# Reading a nanobody interface on a fungal protease's inhibitor domain

The target is the inhibitor I9 domain of subtilisin-like protease 9 from the fungus Arthroderma otae. The binder is a nanobody, whose three loops (CDR1, CDR2 and CDR3) do most of the touching. Both chains are numbered sequentially as shown.

Target sequence: SYIVVMKGAVTEAEFKDHQVWASRIHRRSKRDGAADGLDGLKTTFDFQGFKAYCGTFDKESIERITRSSDVDYVEADRVVKM

Starting nanobody: QVQLQESGGGLVQAGGSLRLSCTTSGLTFRSFVVSWFRQAPGEEREFVGAIPWVRGITDYADSVKGRFTISRDNAKNTFYLQMNSLKTEDTAVYYCAAGNIFGFRRPGSQDYWGQGTQVTVSS

In silico complex, binder last:
């Protein structure tokens, strides 16, 4: 499980586009068998310009997400039952 | 080992001010949120406010907006709750807690709790 935190300049529209893109990465990885048992993007948070989401992604998928220019950082979510 | 420890509680007259501290240790998770909760006798714990680790973003319960301010001192690993214009209904045990950004308002979603500090506001 991972938390993905967006850069402060990311707009609502850009955040929605990113979510679609991240979901497509997950679907592709699931079709390839690498993400069996994983859900992809699960929950979003958007509060006063702070934008983040959590989800379950395989290692390759989260590495691609982390390299996105819209992403500030990614952290393994060790403390959360969402 | 994660520990949270509150301090600064006490007795104060209505209209007065008090600053609570929450000293943290062992929190290495960058996306944690320290939240303040309070519990009056016979009540459930209720959310007071939080400062997600992102600078300048704070969230407060409606009952304390404009009177309470949360801040942090990263060098001391300490979070503060400045309480001004205190009312008798603010009397409670105050807790700090740590969890993630998705459940920081919910008592049941916190991973770590302090032991609490009593605040009593007299008329």
């Amino acid at each position: 499980s991972y938390i993905v935190v967006m850069k402060g300049a990311v707009t609502e529209a850009e955040f929605k586009d990113h979510q679609v893109w991240a979901s497509r990465i997950h679907r592709r990885s699931k079709r390839d068998g690498a993400a069996d048992g994983l859900d992809g993007l699960k929950t979003t948070f958007d509060f006063q310009g702070f934008k983040a989401y959590c989800g379950t992604f395989d290692k390759e998928s989260i590495e691609r997400i982390t390299r996105s220019s819209d992403v500030d950082y990614v952290e393994a979510d060790r403390v959360v039952k969402m | 080992q994660v520990q949270l420890q509150e301090s600064g509680g006490g007795l104060v007259q209505a209209g007065g001010s008090l600053r609570l501290s929450c000293t943290t240790s062992g929190l290495t998770f960058r996306s944690f949120v320290v939240s303040w909760f309070r519990q009056a006798p016979g009540e459930e714990r209720e959310f007071v406010g939080a400062i997600p680790w992102v600078r300048g973003i704070t969230d407060y319960a409606d009952s304390v907006k404009g009177r309470f301010t949360i801040s942090r001192d990263n060098a001391k690993n300490t979070f503060y709750l400045q309480m001004n214009s205190l009312k008798t209904e603010d009397t409670a045990v105050y807790y700090c807690a740590a969890g993630n950004i998705f459940g920081f308002r919910r008592p049941g979603s916190q991973d770590y709790w302090g032991q609490g500090t009593q605040v009593t506001v007299s008329s």

The site on the target has two characters. One part is greasy and aromatic, with F45, F47 and F50 beside I3, T43, T44, Y53 and C54. The other is acidic, with D72, E75 and D77 near Y73. All structures and outcomes here are computed, not measured, and the predictions may be wrong. Each variant is compared with the baseline, the best design so far.

1. Does the P52->M variant outperform the baseline in predicted binding? P52 sits in CDR2 and has no steady contact with the target. Prediction: yes, it outperforms by a large margin, and becomes the new baseline. M52 now rests against the target's F45 and F47. A likely reason is that methionine's longer, greasy side chain suits this aromatic surface.

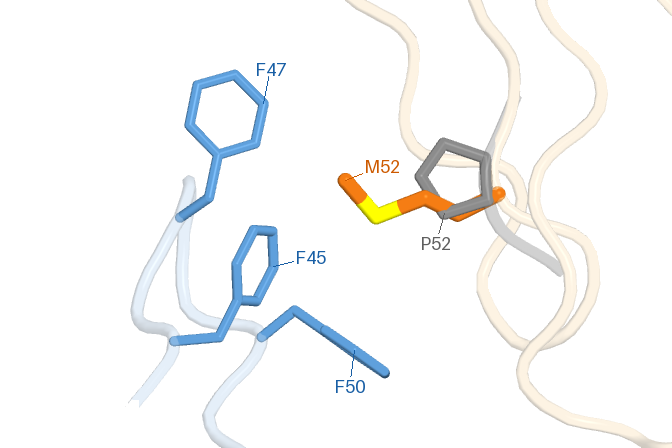
Close-up of P52->M, with the old side chain gray, the new one orange and the target's F45, F47 and F50 blue. Dashes in these pictures mark polar contacts in a single prediction; the text goes by what most predictions agree on, which may be fewer bonds.

2. Does the F102->L variant lose predicted affinity for the target? F102, in CDR3, nestles among the target's I3, T43, F45, Y53 and C54. Prediction: yes, affinity is lost, so the baseline stays. L102 keeps only F45 and C54. Leucine is smaller and not aromatic, which probably leaves this pocket less well filled.

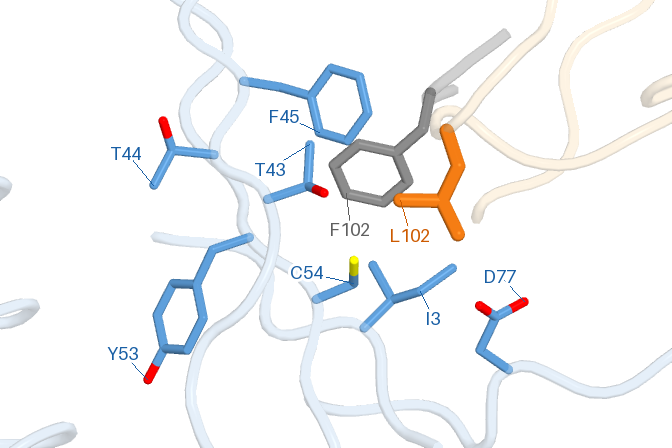
Close-up of F102->L beside the target's I3, T43, T44, F45, Y53 and C54.

3. For the V54->P, N100->R variant, which way does predicted binding move? V54 (CDR2) lies against the target's Y73, while N100 (CDR3) makes only light contact with I3 and D77. Prediction: upward; binding improves, and this double mutant is the new baseline. P54 touches both F50 and Y73, and R100 forms a salt bridge with D77. The opposite charges plausibly help, but the two mutations came together, so their shares are unknown.

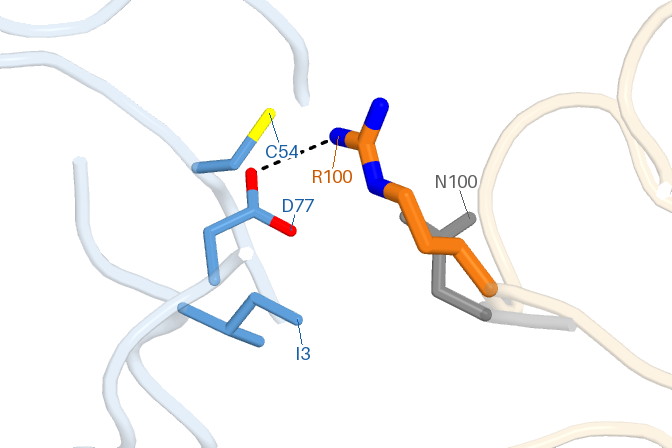
Close-up of N100->R near the target's I3, C54 and D77.

4. Would the F104->L variant be a predicted improvement on the baseline? F104, in CDR3, lies against the target's F45. Prediction: no, a step backward, and the baseline stands. L104 has no steady contact with the target. The shorter, non-aromatic side chain probably gives up the contact with F45.

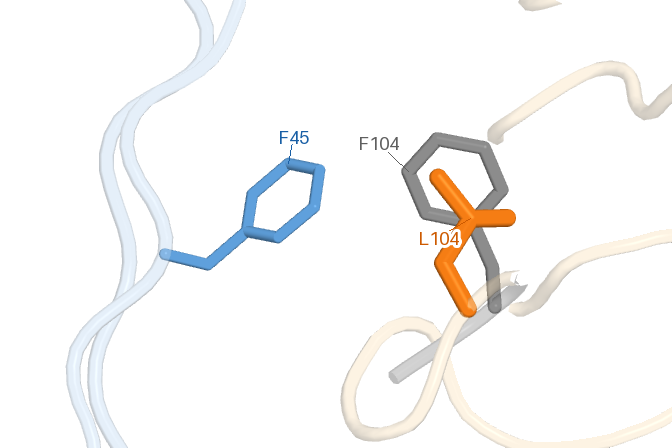
Close-up of F104->L beside the target's F45.

5. Does the S31->T variant outperform the baseline in predicted binding? S31, in CDR1, hydrogen-bonds to the target's Y73 and E75 through its backbone, and to E75 through its side chain as well. Prediction: yes, it outperforms, and it becomes the new baseline. T31 keeps a backbone bond to E75, its side chain bonds to both Y73 and E75, and it gains contact with I3. Threonine keeps serine's hydroxyl and adds a methyl group, which may explain the gain.

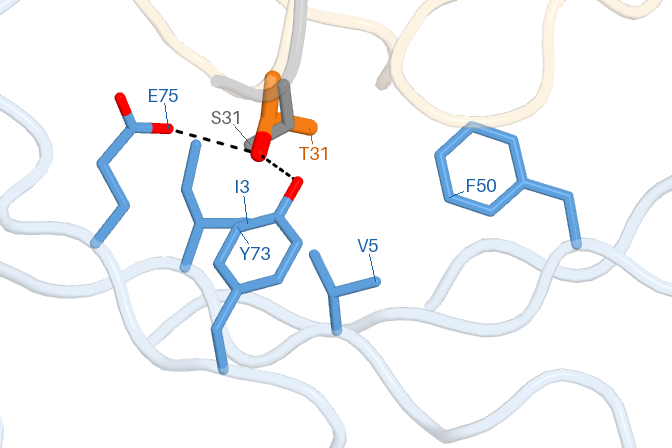
Close-up of S31->T near the target's I3, V5, F50, Y73 and E75.

6. Does the R30->L, S109->L variant lose predicted affinity? R30 (CDR1) lies against the target's Y73 and bonds to E75 through its backbone; S109 (CDR3) has no steady target contact. Prediction: no, affinity is about the same, and the baseline is kept. L30 retains the backbone bond and touches both Y73 and E75, while L109 still reaches nothing steadily. The bond to E75 probably survives because it never depended on arginine's side chain.

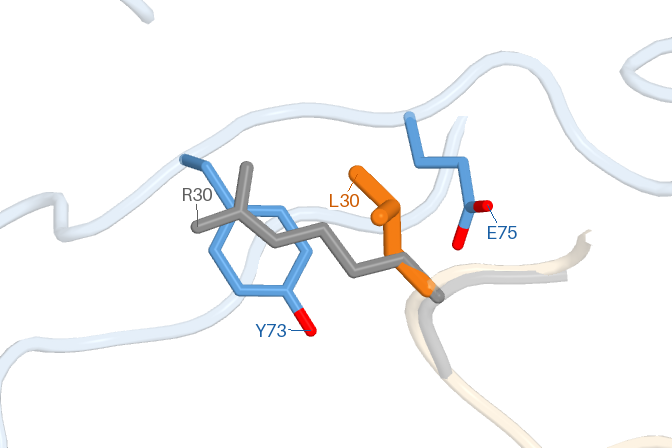
Close-up of R30->L beside the target's Y73 and E75.

7. For the R55->Q, F102->L variant, which way does predicted binding move? R55 (CDR2) forms a salt bridge with the target's D72, bonds to the backbone of M6 and lies against F50. F102 occupies its pocket of I3, T43, T44, F45, Y53 and C54. Prediction: sharply downward; binding deteriorates, and the baseline stays. The model settles on no dependable pose, so there are no new contacts to interpret. Glutamine cannot replace arginine's charge, a plausible part of the loss, but the variant doesn't separate the two mutations.

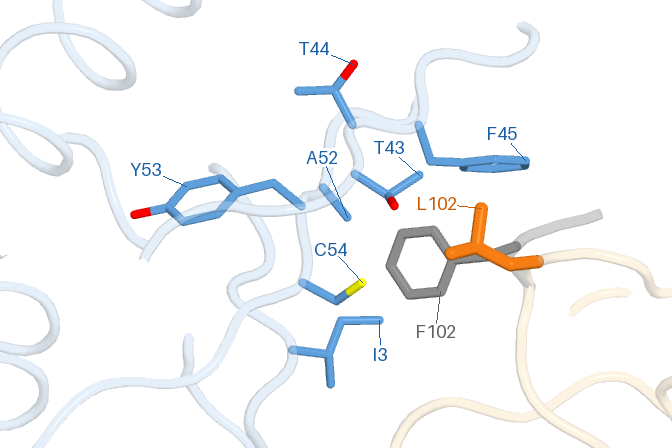
Close-up of F102->L beside the target's I3, T43, T44, F45, A52, Y53 and C54.

8. Would the S109->E variant be a predicted improvement on the baseline? S109, in CDR3, has no steady contact with the target. Prediction: no, roughly equal, so the baseline remains. E109 makes no steady contact either. The added negative charge probably sits too far from the target to matter much.

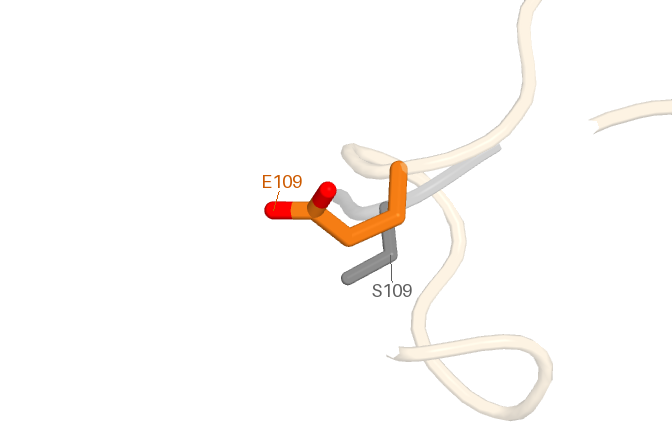
Close-up of S109->E, where no target residue is close enough to be drawn.

9. Does the F102->Y variant outperform the baseline in predicted binding? F102 touches the target's I3, T43, T44, F45, Y53 and C54. Prediction: no, it underperforms, and the baseline stands. Y102 keeps I3, T43, F45 and C54, and its side chain gains a hydrogen bond to the backbone of C54, but contact with T44 and Y53 goes. Tyrosine is still aromatic, so the added polar hydroxyl may be what fits poorly in this mostly greasy pocket.

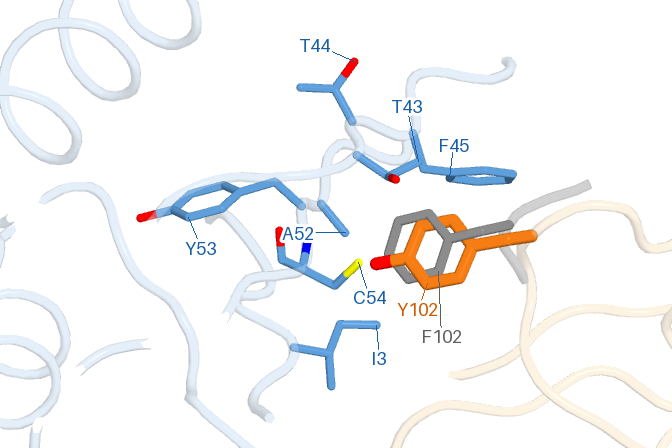
Close-up of F102->Y beside the target's I3, T43, T44, F45, A52, Y53 and C54.

10. Does the P54->R, R100->K variant lose predicted affinity? P54 lies against the target's F50 and Y73, and R100 pairs with D77. Prediction: yes, much affinity is lost, and the baseline stays. K100 still pairs with D77. R54 forms a salt bridge with D72, but the neighboring R55 loses its own, along with its bond to the backbone of M6. Two positive side chains near one aspartate may compete, though the mutations were not tested apart.

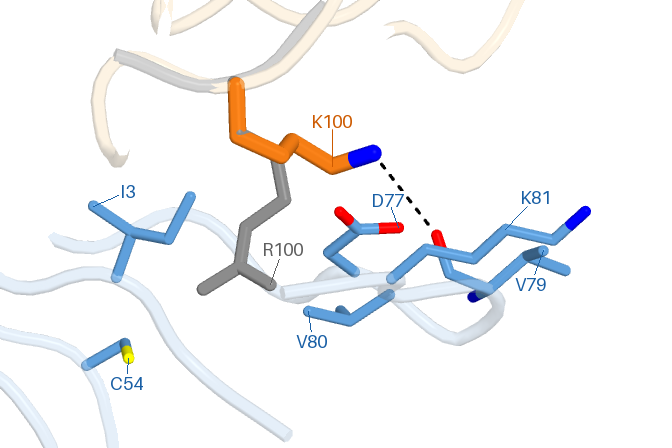
Close-up of R100->K near the target's I3, C54, D77, V79, V80 and K81.

11. For the R100->D, S109->V variant, which way does predicted binding move? R100 holds its salt bridge with the target's D77, and S109 touches nothing steadily. Prediction: no clear direction; binding is about the same, and the baseline is kept. D100 loses D77 and rests against V80, while V109 reaches K81. Elsewhere, the binder's D111 gains a salt bridge with K81, and R106 bonds to the backbone of M82. These new contacts may offset the lost charge pair.

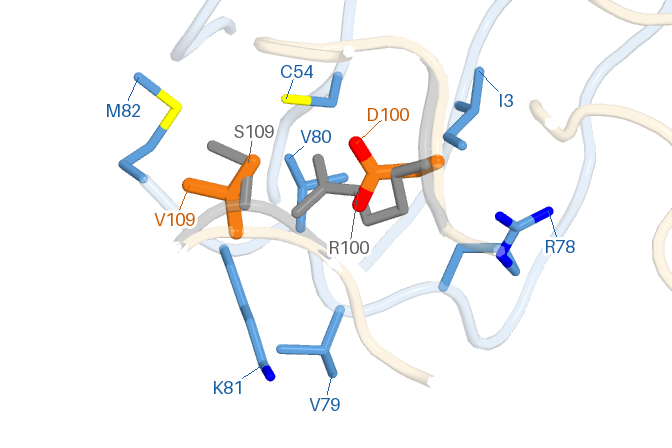
Close-up of R100->D and S109->V near the target's I3, C54, R78, V79, V80, K81 and M82.

12. Would the F102->L variant be a predicted improvement on the present baseline, which has changed since trial 2? F102 still fills the pocket formed by the target's I3, T43, T44, F45, Y53 and C54. Prediction: no, a step backward, so the baseline stands. L102 keeps T43, F45 and C54, and the neighboring I101 picks up I3. Leucine's smaller bulk again seems the likeliest reason.

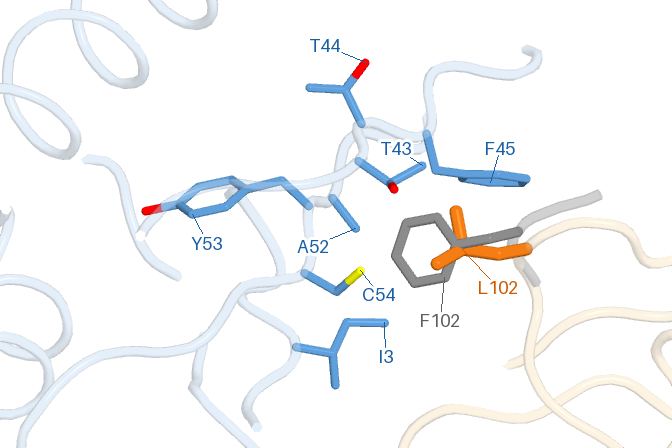
Close-up of F102->L, on the later baseline, beside the target's I3, T43, T44, F45, A52, Y53 and C54.

13. Does the I101->R variant outperform the baseline in predicted binding? I101, in CDR3, lies against the target's F45 and F50. Prediction: no, it underperforms badly, and the baseline stays. R101 has no steady target contact, and F102 loses T43 and T44. R100 does gain a salt bridge with E75, but that doesn't rescue the variant. A charged side chain is probably a poor substitute for a greasy one beside two phenylalanines.

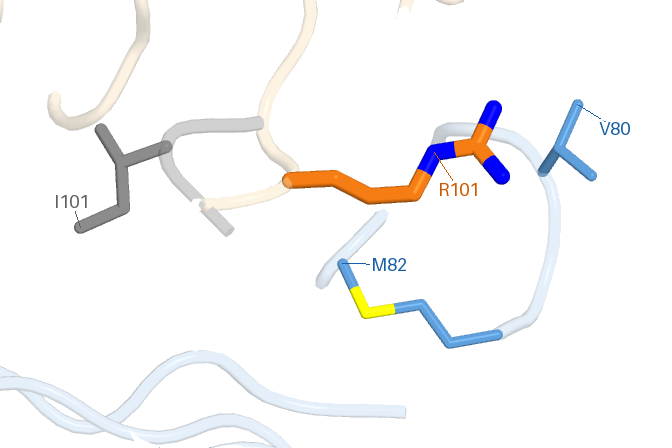
Close-up of I101->R near the target's V80 and M82, with the old binder laid onto the new pose.

14. Does the F102->I variant lose predicted affinity? F102 has the same six target neighbors as in trial 12. Prediction: yes, affinity is lost, and the baseline remains. I102 keeps T43, F45 and C54, while I101 gains I3. Isoleucine is greasy but smaller than phenylalanine and lacks its ring, so it probably fills the pocket less well.

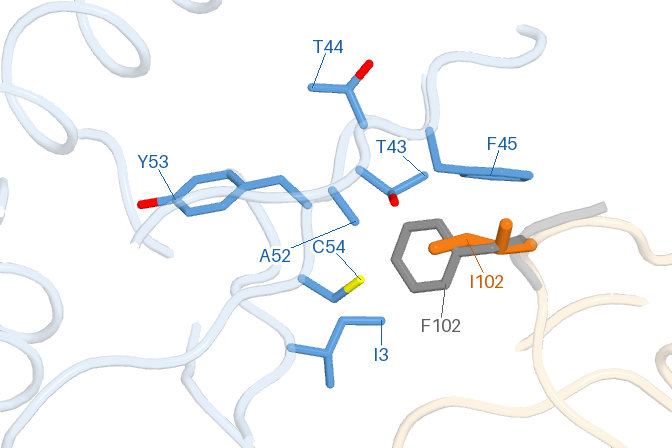
Close-up of F102->I beside the target's I3, T43, T44, F45, A52, Y53 and C54.

15. For the M52->W, S109->Y variant, which way does predicted binding move? M52 rests against the target's F45, F47 and F50; S109 has no steady contact. Prediction: sharply downward; binding deteriorates, and the baseline stays. W52 touches the same three phenylalanines, and Y109 still touches nothing steadily. The contacts don't explain the loss, and the pair leaves open which mutation is responsible.

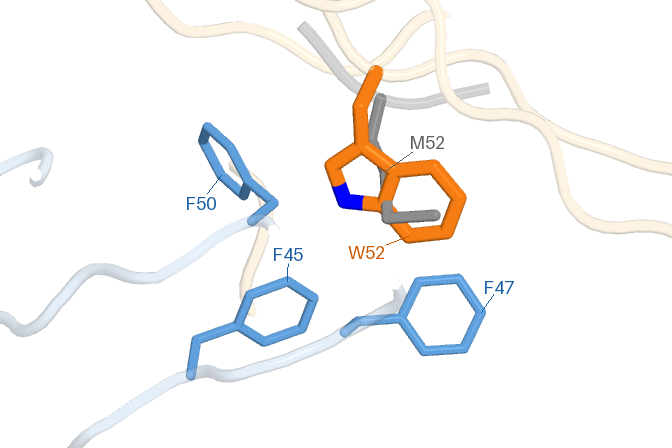
Close-up of M52->W beside the target's F45, F47 and F50.

16. Would the F29->Y, Q110->M variant be a predicted improvement on the baseline? F29 (CDR1) lies against the target's V79, and Q110 (CDR3) has no steady contact. Prediction: yes, an improvement, and it becomes the new baseline. Y29 makes only light contact with E75 and R78, and M110 makes none that is steady. Elsewhere, R100 gains I3 and a salt bridge with E75, and T31 gains V5. The extra charge pair may help, but neither mutation can be credited alone.

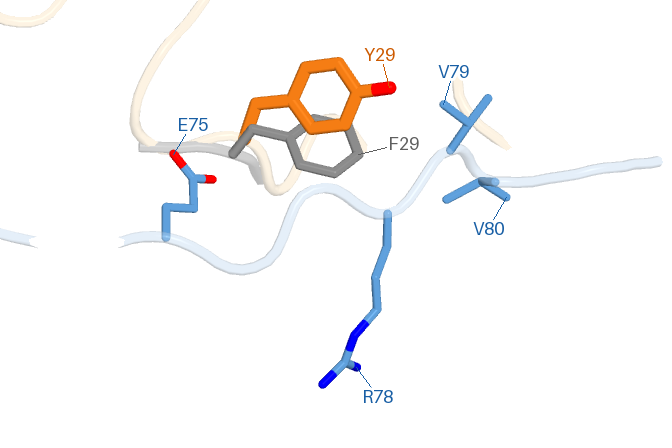
Close-up of F29->Y near the target's E75, R78, V79 and V80.

The last variant is the overall best, predicted to bind far better than the start. It carries F29->Y, S31->T, P52->M, V54->P, N100->R and Q110->M.

Final nanobody: QVQLQESGGGLVQAGGSLRLSCTTSGLTYRTFVVSWFRQAPGEEREFVGAIMWPRGITDYADSVKGRFTISRDNAKNTFYLQMNSLKTEDTAVYYCAAGRIFGFRRPGSMDYWGQGTQVTVSS

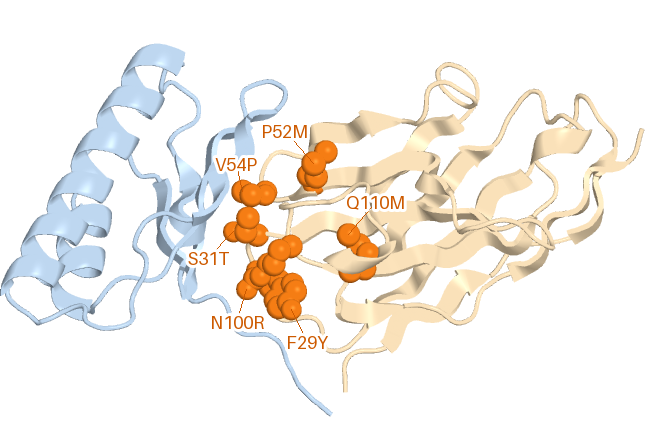
The whole final complex, with the target pale blue, the binder pale orange and the side chains that differ from the start shown as orange spheres.

What does this target want from a binder? The predictions favor a greasy core facing F45, F47 and F50. Position 102 has the clearest preference: phenylalanine, since leucine, isoleucine and tyrosine all fare worse there. Position 104 also favors phenylalanine over leucine, and position 101 favors isoleucine, with arginine one to avoid. At position 52, methionine is far better than proline; tryptophan is doubtful, having been tried only alongside another mutation.

Around the acidic rim, the predictions favor threonine at 31, which bonds to Y73 and E75. R55 pairs with D72 and looks worth keeping, though its replacement was never tested alone. Proline at 54 and arginine at 100 arrived together in a better design, but arginine at 100 may not be essential, because a double mutant with aspartate there holds level. Position 30 seems tolerant, as its bond to E75 comes from the backbone. Position 109 accepts glutamate without a clear change, so it offers little obvious leverage. The gain from changing 29 and 110 remains a shared one.